# Fitting a minibinder to a LysR family regulator

A phenylalanine projects from a helix of the target, a LysR family transcriptional regulator from Pseudomonadota. Small alanines flank it along that helix, an aspartate and an arginine follow, and the chain's hydrophobic N-terminus lies nearby. A helical minibinder of 90 residues was modelled against this site.

Target sequence: MFELSQLRCFVAVAEELHFGRAAERLHMTQPPLSRQVRLLEHQVGTELLERNSRSVRLTAAGRSFLPDAARALPASIWRRCSSANEAHA

Starting binder: MSESEREEEELEEAIRKLRQKLIMLRAQYNALKQQKKEGENTETVSKKMKIVRRYMKRLGKRMEENGFEEIDDEELREDYEEFKKELEEA

Structure prediction before any mutation:
């Protein structure tokens, strides 16, 4: 079963498209945040985020996984995340 | 709280946990399906999709045939560990 902490980290990065801002939002530093996302990707079996030198983007798998990851969190978080992501999609 | 009410509460919690697991397995399957569409590592991704689908069917079958009273936490854990091992080896 996916850990709620891993899902929360992924959703935060997906919403911010920036590890630093996501880390701040979750009151974490970046190394443990990145590790939680990598653990989630390993468990899913494919990458959910693509990291370039200066940017973070969702993969097609990440875009597919995000709504369900957000739904597994509290409803208020899901609603906010879904609205923002639909605007970008 | 009566013994009957406690048993009902425990059963409802077990069903809820299993439903959440199935929702996340479906999400995992769909994520892998999108990766397959991208055309990268399609053989490995296809193998992983089959493993996830098989595990989802196994869980669904156990729920349907035996009902929630037959769901043993130890059996579920063993099934999950085999699934994880198989997925990692794929």
């Amino acid at each position: 079963m996916f850990e709620l902490s891993q899902l929360r980290c992924f959703v935060a990065v997906a919403e911010e498209l920036h590890f630093g801002r996501a880390a701040e939002r979750l009151h974490m530093t970046q190394p443990p945040l990145s590790r939680q996302v990598r653990l989630l990707e390993h468990q899913v079996g494919t990458e959910l985020l693509e990291r370039n030198s200066r940017s973070v983007r969702l993969t097609a798998a990440g875009r597919s996984f995000l709504p369900d990851a957000a739904r597994a969190l509290p409803a208020s978080i899901w609603r906010r995340c879904s609205s923002a992501n639909e605007a970008h999609a | 709280m009566s013994e009957s009410e406690r048993e009902e509460e425990e059963l409802e919690e077990a069903i809820r946990k299993l439903r959440q697991k199935l929702i996340m397995l479906r999400a995992q399957y769909n994520a892998l399906k999108q990766q397959k569409k991208e055309g990268e590592n399609t053989e490995t991704v296809s193998k992983k999709m089959k493993i996830v689908r098989r595990y989802m069917k196994r869980l669904g079958k156990r729920m349907e045939e035996n009902g929630f009273e037959e769901i043993d936490d130890e059996e579920l854990r063993e099934d999950y560990e085999e699934f994880k091992k198989e997925l990692e080896e794929a």

All structures and binding outcomes here were computed, and none was measured. Each design was made from the best one so far, called the baseline, and compared with it.

## Along the binder's first helix

The first design carried I23→F, replacing an isoleucine that had no steady contact with the target. This binder was predicted to stick far better than the starting one and became the baseline. The phenylalanine lay against target D68 and R71, while binder L25 reached target M1 and binder Q35 gained a hydrogen bond to the backbone of target A61. The larger side chain probably spanned a gap that isoleucine could not.

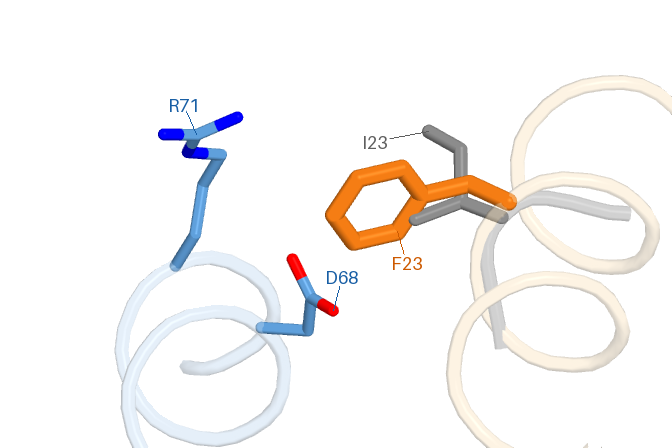
I23→F beside target D68 and R71, with the old side chain gray, the new one orange and target residues blue. Throughout, dashed lines are the polar contacts of just the one model drawn; a bond that most other predictions lack is treated as absent in the text.

Next came A27→E with Q35→M. The alanine had rested on target F65 and D68, and the glutamine on target T46 and A61. With this pair, the binder was expected to bind far less avidly. The model could not place it reliably. A glutamate beside D68 could bring crowding and charge repulsion, and methionine could not replace the glutamine's hydrogen bond, but neither effect was isolated.

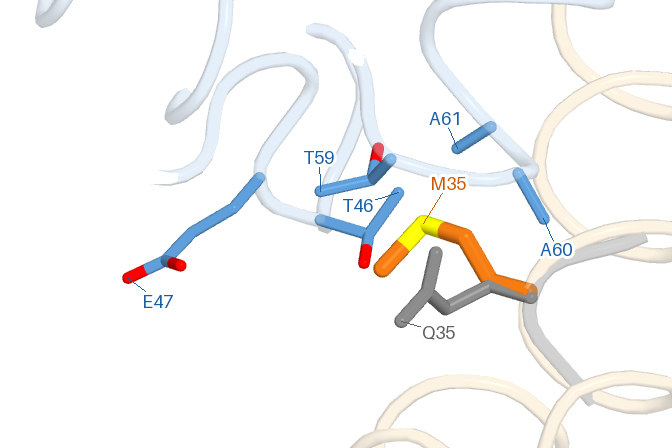
Q35→M laid onto the earlier design's pose, near target T46, E47, T59, A60 and A61.

A31→L enlarged an alanine that sat against target A61 and F65. In predicted binding, it made the binder far inferior to the baseline. No dependable bound arrangement emerged, suggesting that the helices lay too close here to admit a leucine.

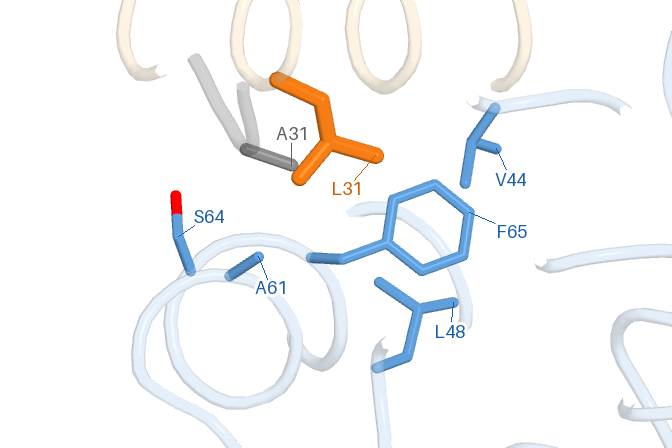
A31→L among target V44, L48, A61, S64 and F65.

## The edges of the site

On the binder's second helix, K48→H replaced a lysine that touched target G45 and hydrogen-bonded to its backbone. According to the prediction, the binder became much worse at holding the target. Histidine only grazed target V44 and G45, perhaps lacking the reach for that bond. Binder Q35 also lost its bond to target A61, and target R71 gained both a salt bridge with binder D79 and a like-charged neighbour in binder R26.

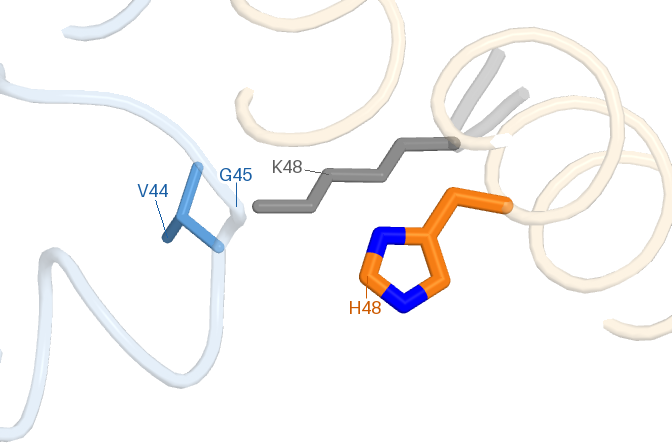
K48→H beside target V44 and G45.

Q20→N shortened a first-helix glutamine that only brushed target A72. In the model, binding was essentially unaffected, and the baseline was kept. Asparagine made no steady contact, so there had apparently been little to lose.

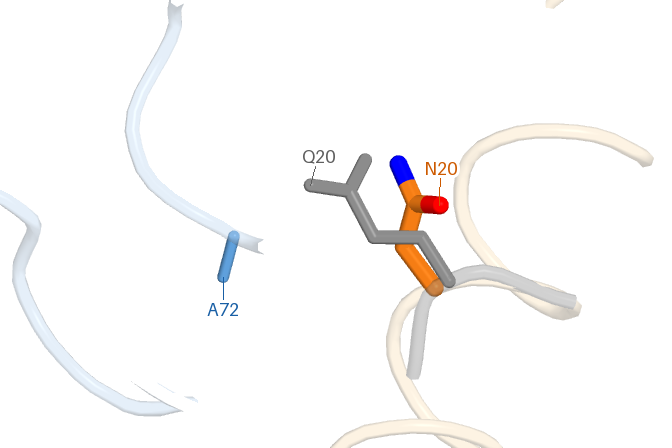
Q20→N near target A72.

## The target's N-terminus and its aspartate

The next design combined K21→E and Q28→Y on the first helix. The lysine had touched target M1; the glutamine had met target F2 and V44 and hydrogen-bonded to the backbone of Q43 and V44. The computed verdict was beneficial, and both substitutions entered the baseline.

Tyrosine gave up those hydrogen bonds but covered target M1, F2 and V44, while the glutamate hardly reached M1. Binder M24 traded target F65 for M1 and L4, and binder F23 added target A72. An aromatic ring plausibly suited this hydrophobic patch, although the gain belonged to the pair.

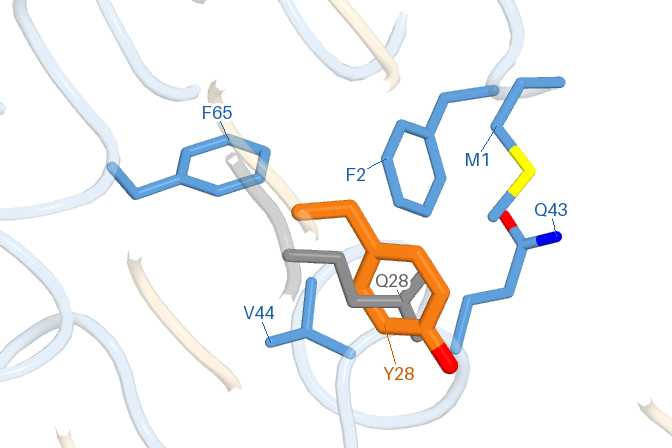
Q28→Y among target M1, F2, Q43, V44 and F65.

R26→Q and E38→W changed two first-helix residues: an arginine that formed a salt bridge with target D68 and a glutamate that skimmed target A60. The resulting binder was predicted to stick far worse than the baseline. Its position on the target became uncertain. The loss of the charge pair, the added bulk of tryptophan, or both could have been responsible.

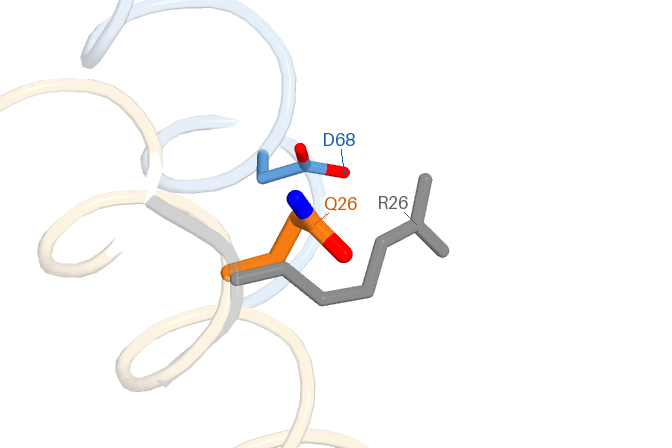
R26→Q laid onto the earlier design's pose, beside target D68.

M24→S came with D72→K. The methionine had nestled among target M1, F2, L4 and L7, whereas the aspartate, in a binder loop, had no steady partner on the target. With these substitutions, much less avid binding was expected. Serine made only glancing contacts, the lysine found no stable ones, and binder Y28 lost target M1. Emptying the hydrophobic patch seemed the likelier cause, though it was not tested alone.

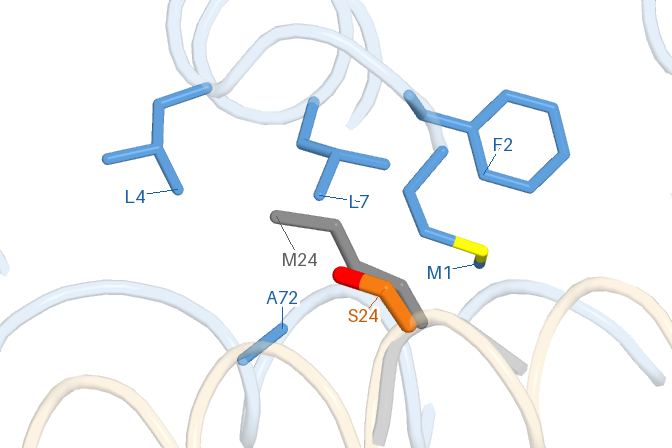
M24→S among target M1, F2, L4, L7 and A72.

F23→P replaced the ring lying on target D68, R71 and A72. In modelled binding, this design fell far below the baseline. Proline touched the same residues, so its partners alone did not explain the drop. Lacking a backbone amide hydrogen, it may have distorted the helix, which would fit binder M24 and L25 both losing target M1.

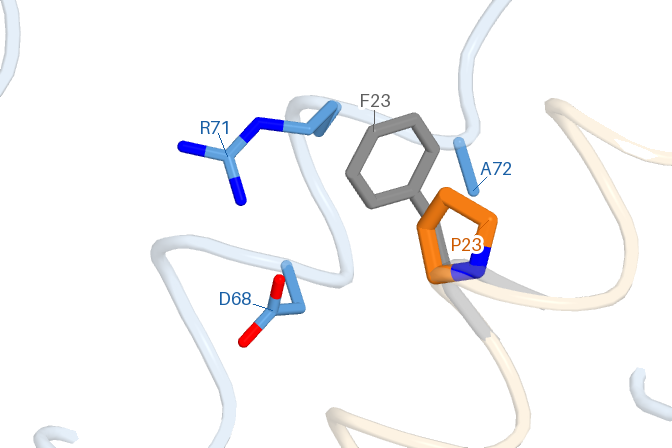
F23→P beside target D68, R71 and A72.

R26→L and F83→V altered the arginine paired with target D68 and a third-helix phenylalanine resting on target M1. The prediction made this binder worse at holding the target. Leucine still touched D68 but could form no salt bridge, and valine lost M1, as did binder M24 and Y80. Either substitution could have mattered. The milder decline suggested that the missing bridge did not fully explain the earlier R26→Q and E38→W result.

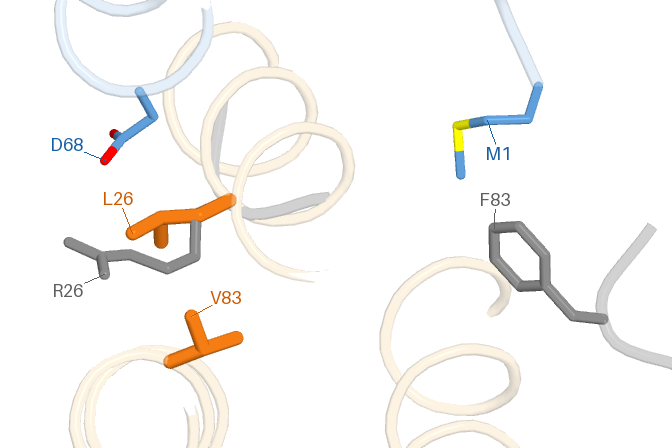
R26→L and F83→V with target D68 and M1.

## Across the target's helical face

Q34→L replaced a first-helix glutamine lying against target A60 and A61. According to the structural model, binding decreased sharply. Leucine kept both neighbours, but binder M24 lost target M1 and L4, and binder A31 lost target F65. The substitution may have shifted how the whole helix sat.

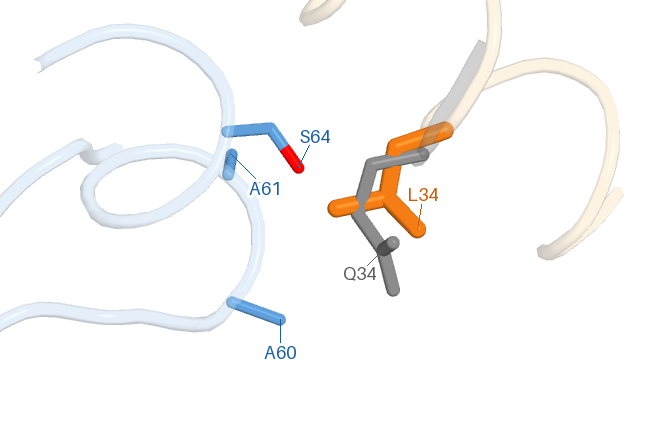
Q34→L beside target A60, A61 and S64.

Another design paired F23→I with Y28→W. The phenylalanine had covered target D68, R71 and A72, and the tyrosine target M1, F2 and V44. The computed verdict was strongly detrimental. Isoleucine reached only D68, while tryptophan kept the tyrosine's partners, added target Q43 and hydrogen-bonded to the V44 backbone. Undoing I23→F probably contributed, leaving the tryptophan's own effect unknown.

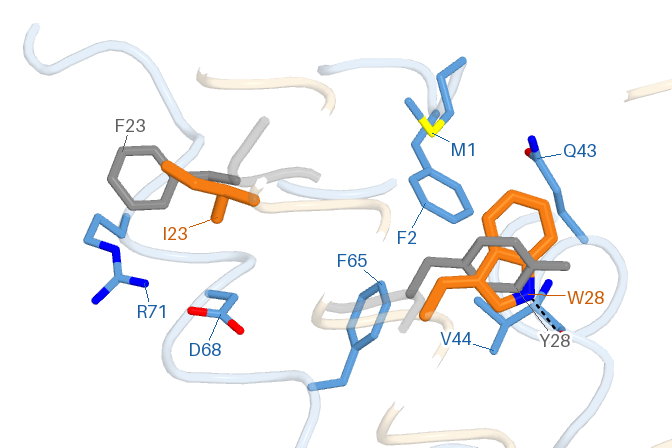
Y28→W and F23→I with target M1, F2, Q43, V44, F65, D68 and R71.

A27→I and A31→E changed two alanines facing target F65, the first of which also touched D68 and A69. The binder bearing them was predicted to stick far more weakly than the baseline. It had no reliable placement, as in the earlier designs that enlarged either alanine. Limited room was the simplest shared explanation.

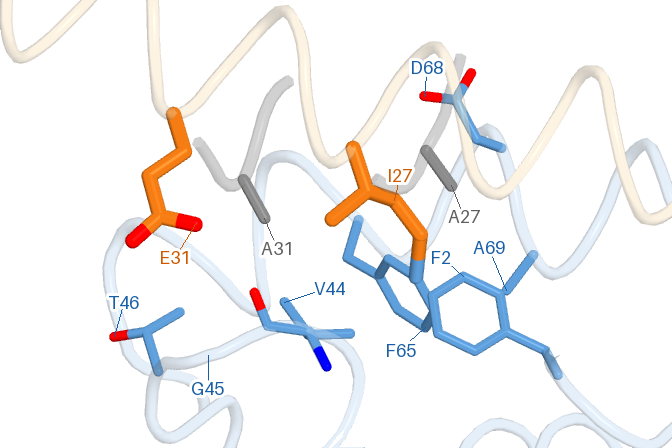
A27→I and A31→E near target F2, V44, G45, T46, F65, D68 and A69.

Q34→Y put a ring in place of the glutamine beside target A60 and A61. With it, the binder was expected to bind much less avidly. Tyrosine touched the same alanines, and binder Y80 lost target M1. These contacts offered little explanation, though both leucine and tyrosine may have fitted less well than a flexible, polar side chain.

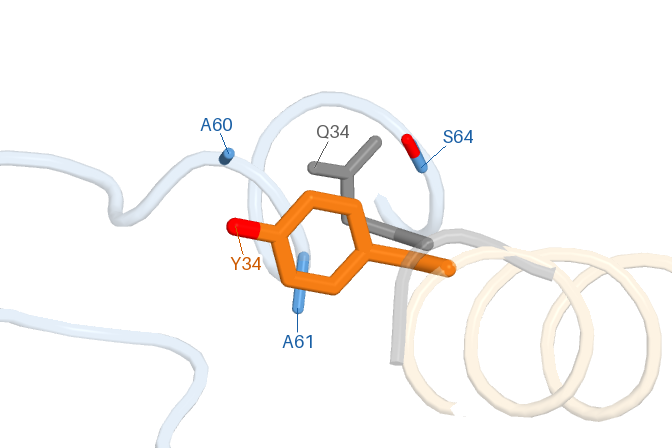
Q34→Y beside target A60, A61 and S64.

## Around target M1, F2 and V44

Y28→K and Y80→K replaced the first-helix tyrosine on target M1, F2 and V44 and the third-helix tyrosine on M1. For predicted binding, the design was far inferior to the baseline. The model found no convincing complex, possibly because two positive charges were poor partners for this nonpolar surface.

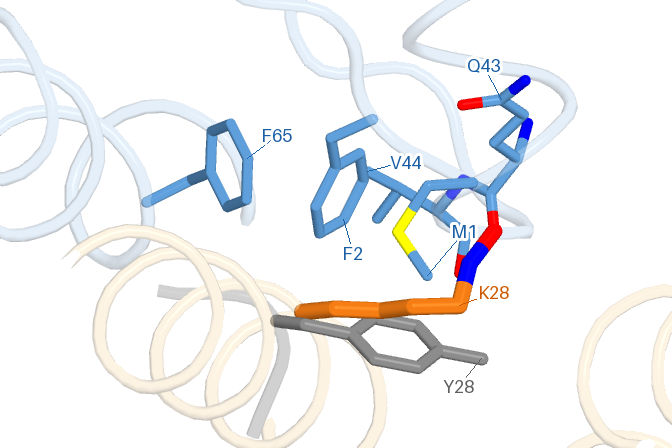
Y28→K near target M1, F2, Q43, V44 and F65.

Y28→M and Y80→M exchanged the same tyrosines, both neighbours of target M1, for methionines. According to the prediction, the binder held the target far less well. Binder M28 retained target F2 and V44 but lost M1, as did binder M24 and L25, while binder M80 kept it. Hydrophobicity alone was apparently insufficient, and a ring's shape may have mattered at one or both positions.

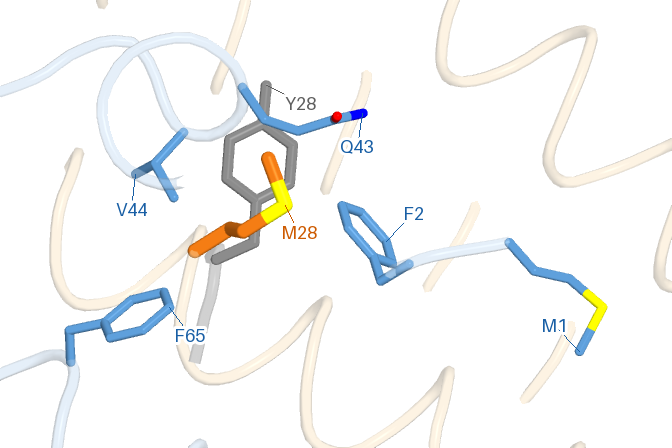
Y28→M among target M1, F2, Q43, V44 and F65.

Q20→M was combined with Y28→L. The glutamine had lightly touched target L4, A72, L73 and P74, and the tyrosine had covered target M1, F2 and V44. Modelled binding decreased greatly. With no trustworthy bound structure, the cause stayed unclear, although losing the ring would fit the other nonaromatic designs at position 28.

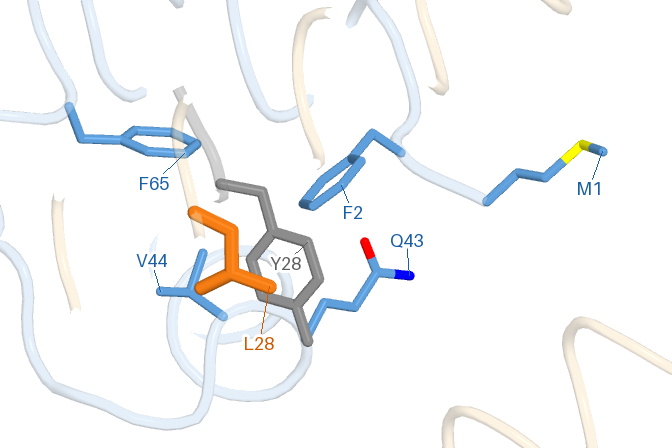
Y28→L near target M1, F2, Q43, V44 and F65.

## The whole interface

The best design carried K21→E, I23→F and Q28→Y. It was predicted to bind far better than the starting binder, with a confidently modelled interface.

Final binder: MSESEREEEELEEAIRKLRQELFMLRAYYNALKQQKKEGENTETVSKKMKIVRRYMKRLGKRMEENGFEEIDDEELREDYEEFKKELEEA

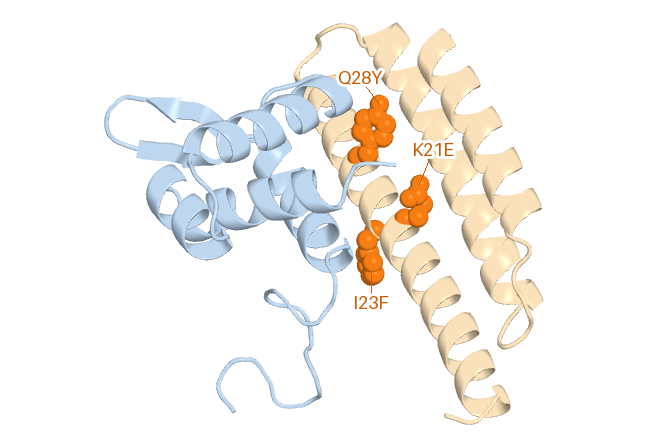
The final complex, with the target pale blue, the binder pale orange and side chains that differ from the start as orange spheres.

The predictions favored a binder whose first helix carried most of the interface. Phenylalanine at binder position 23, against target D68, R71 and A72, was the one gain traced to a single substitution. The target's hydrophobic N-terminus appeared best served by binder M24 and Y28, supported by L25 and the third-helix rings Y80 and F83. Alanines at binder positions 27 and 31 seemed to allow a close approach to target F65.

Polar residues completed the favored design: binder R26 and N30 engaged target D68, binder Q34 lay over target A60 and A61, and binder Q35 hydrogen-bonded to the backbone of target V44. Lysine was preferred to histidine at binder position 48, though it was not among the final contacts.

The predictions argued most directly against proline at binder position 23, leucine at 31, and leucine or tyrosine at 34. Paired substitutions also suggested avoiding bulk or negative charge at 27 and 31, a small polar residue at 24, and the loss of the arginine at 26 or the ring at 28.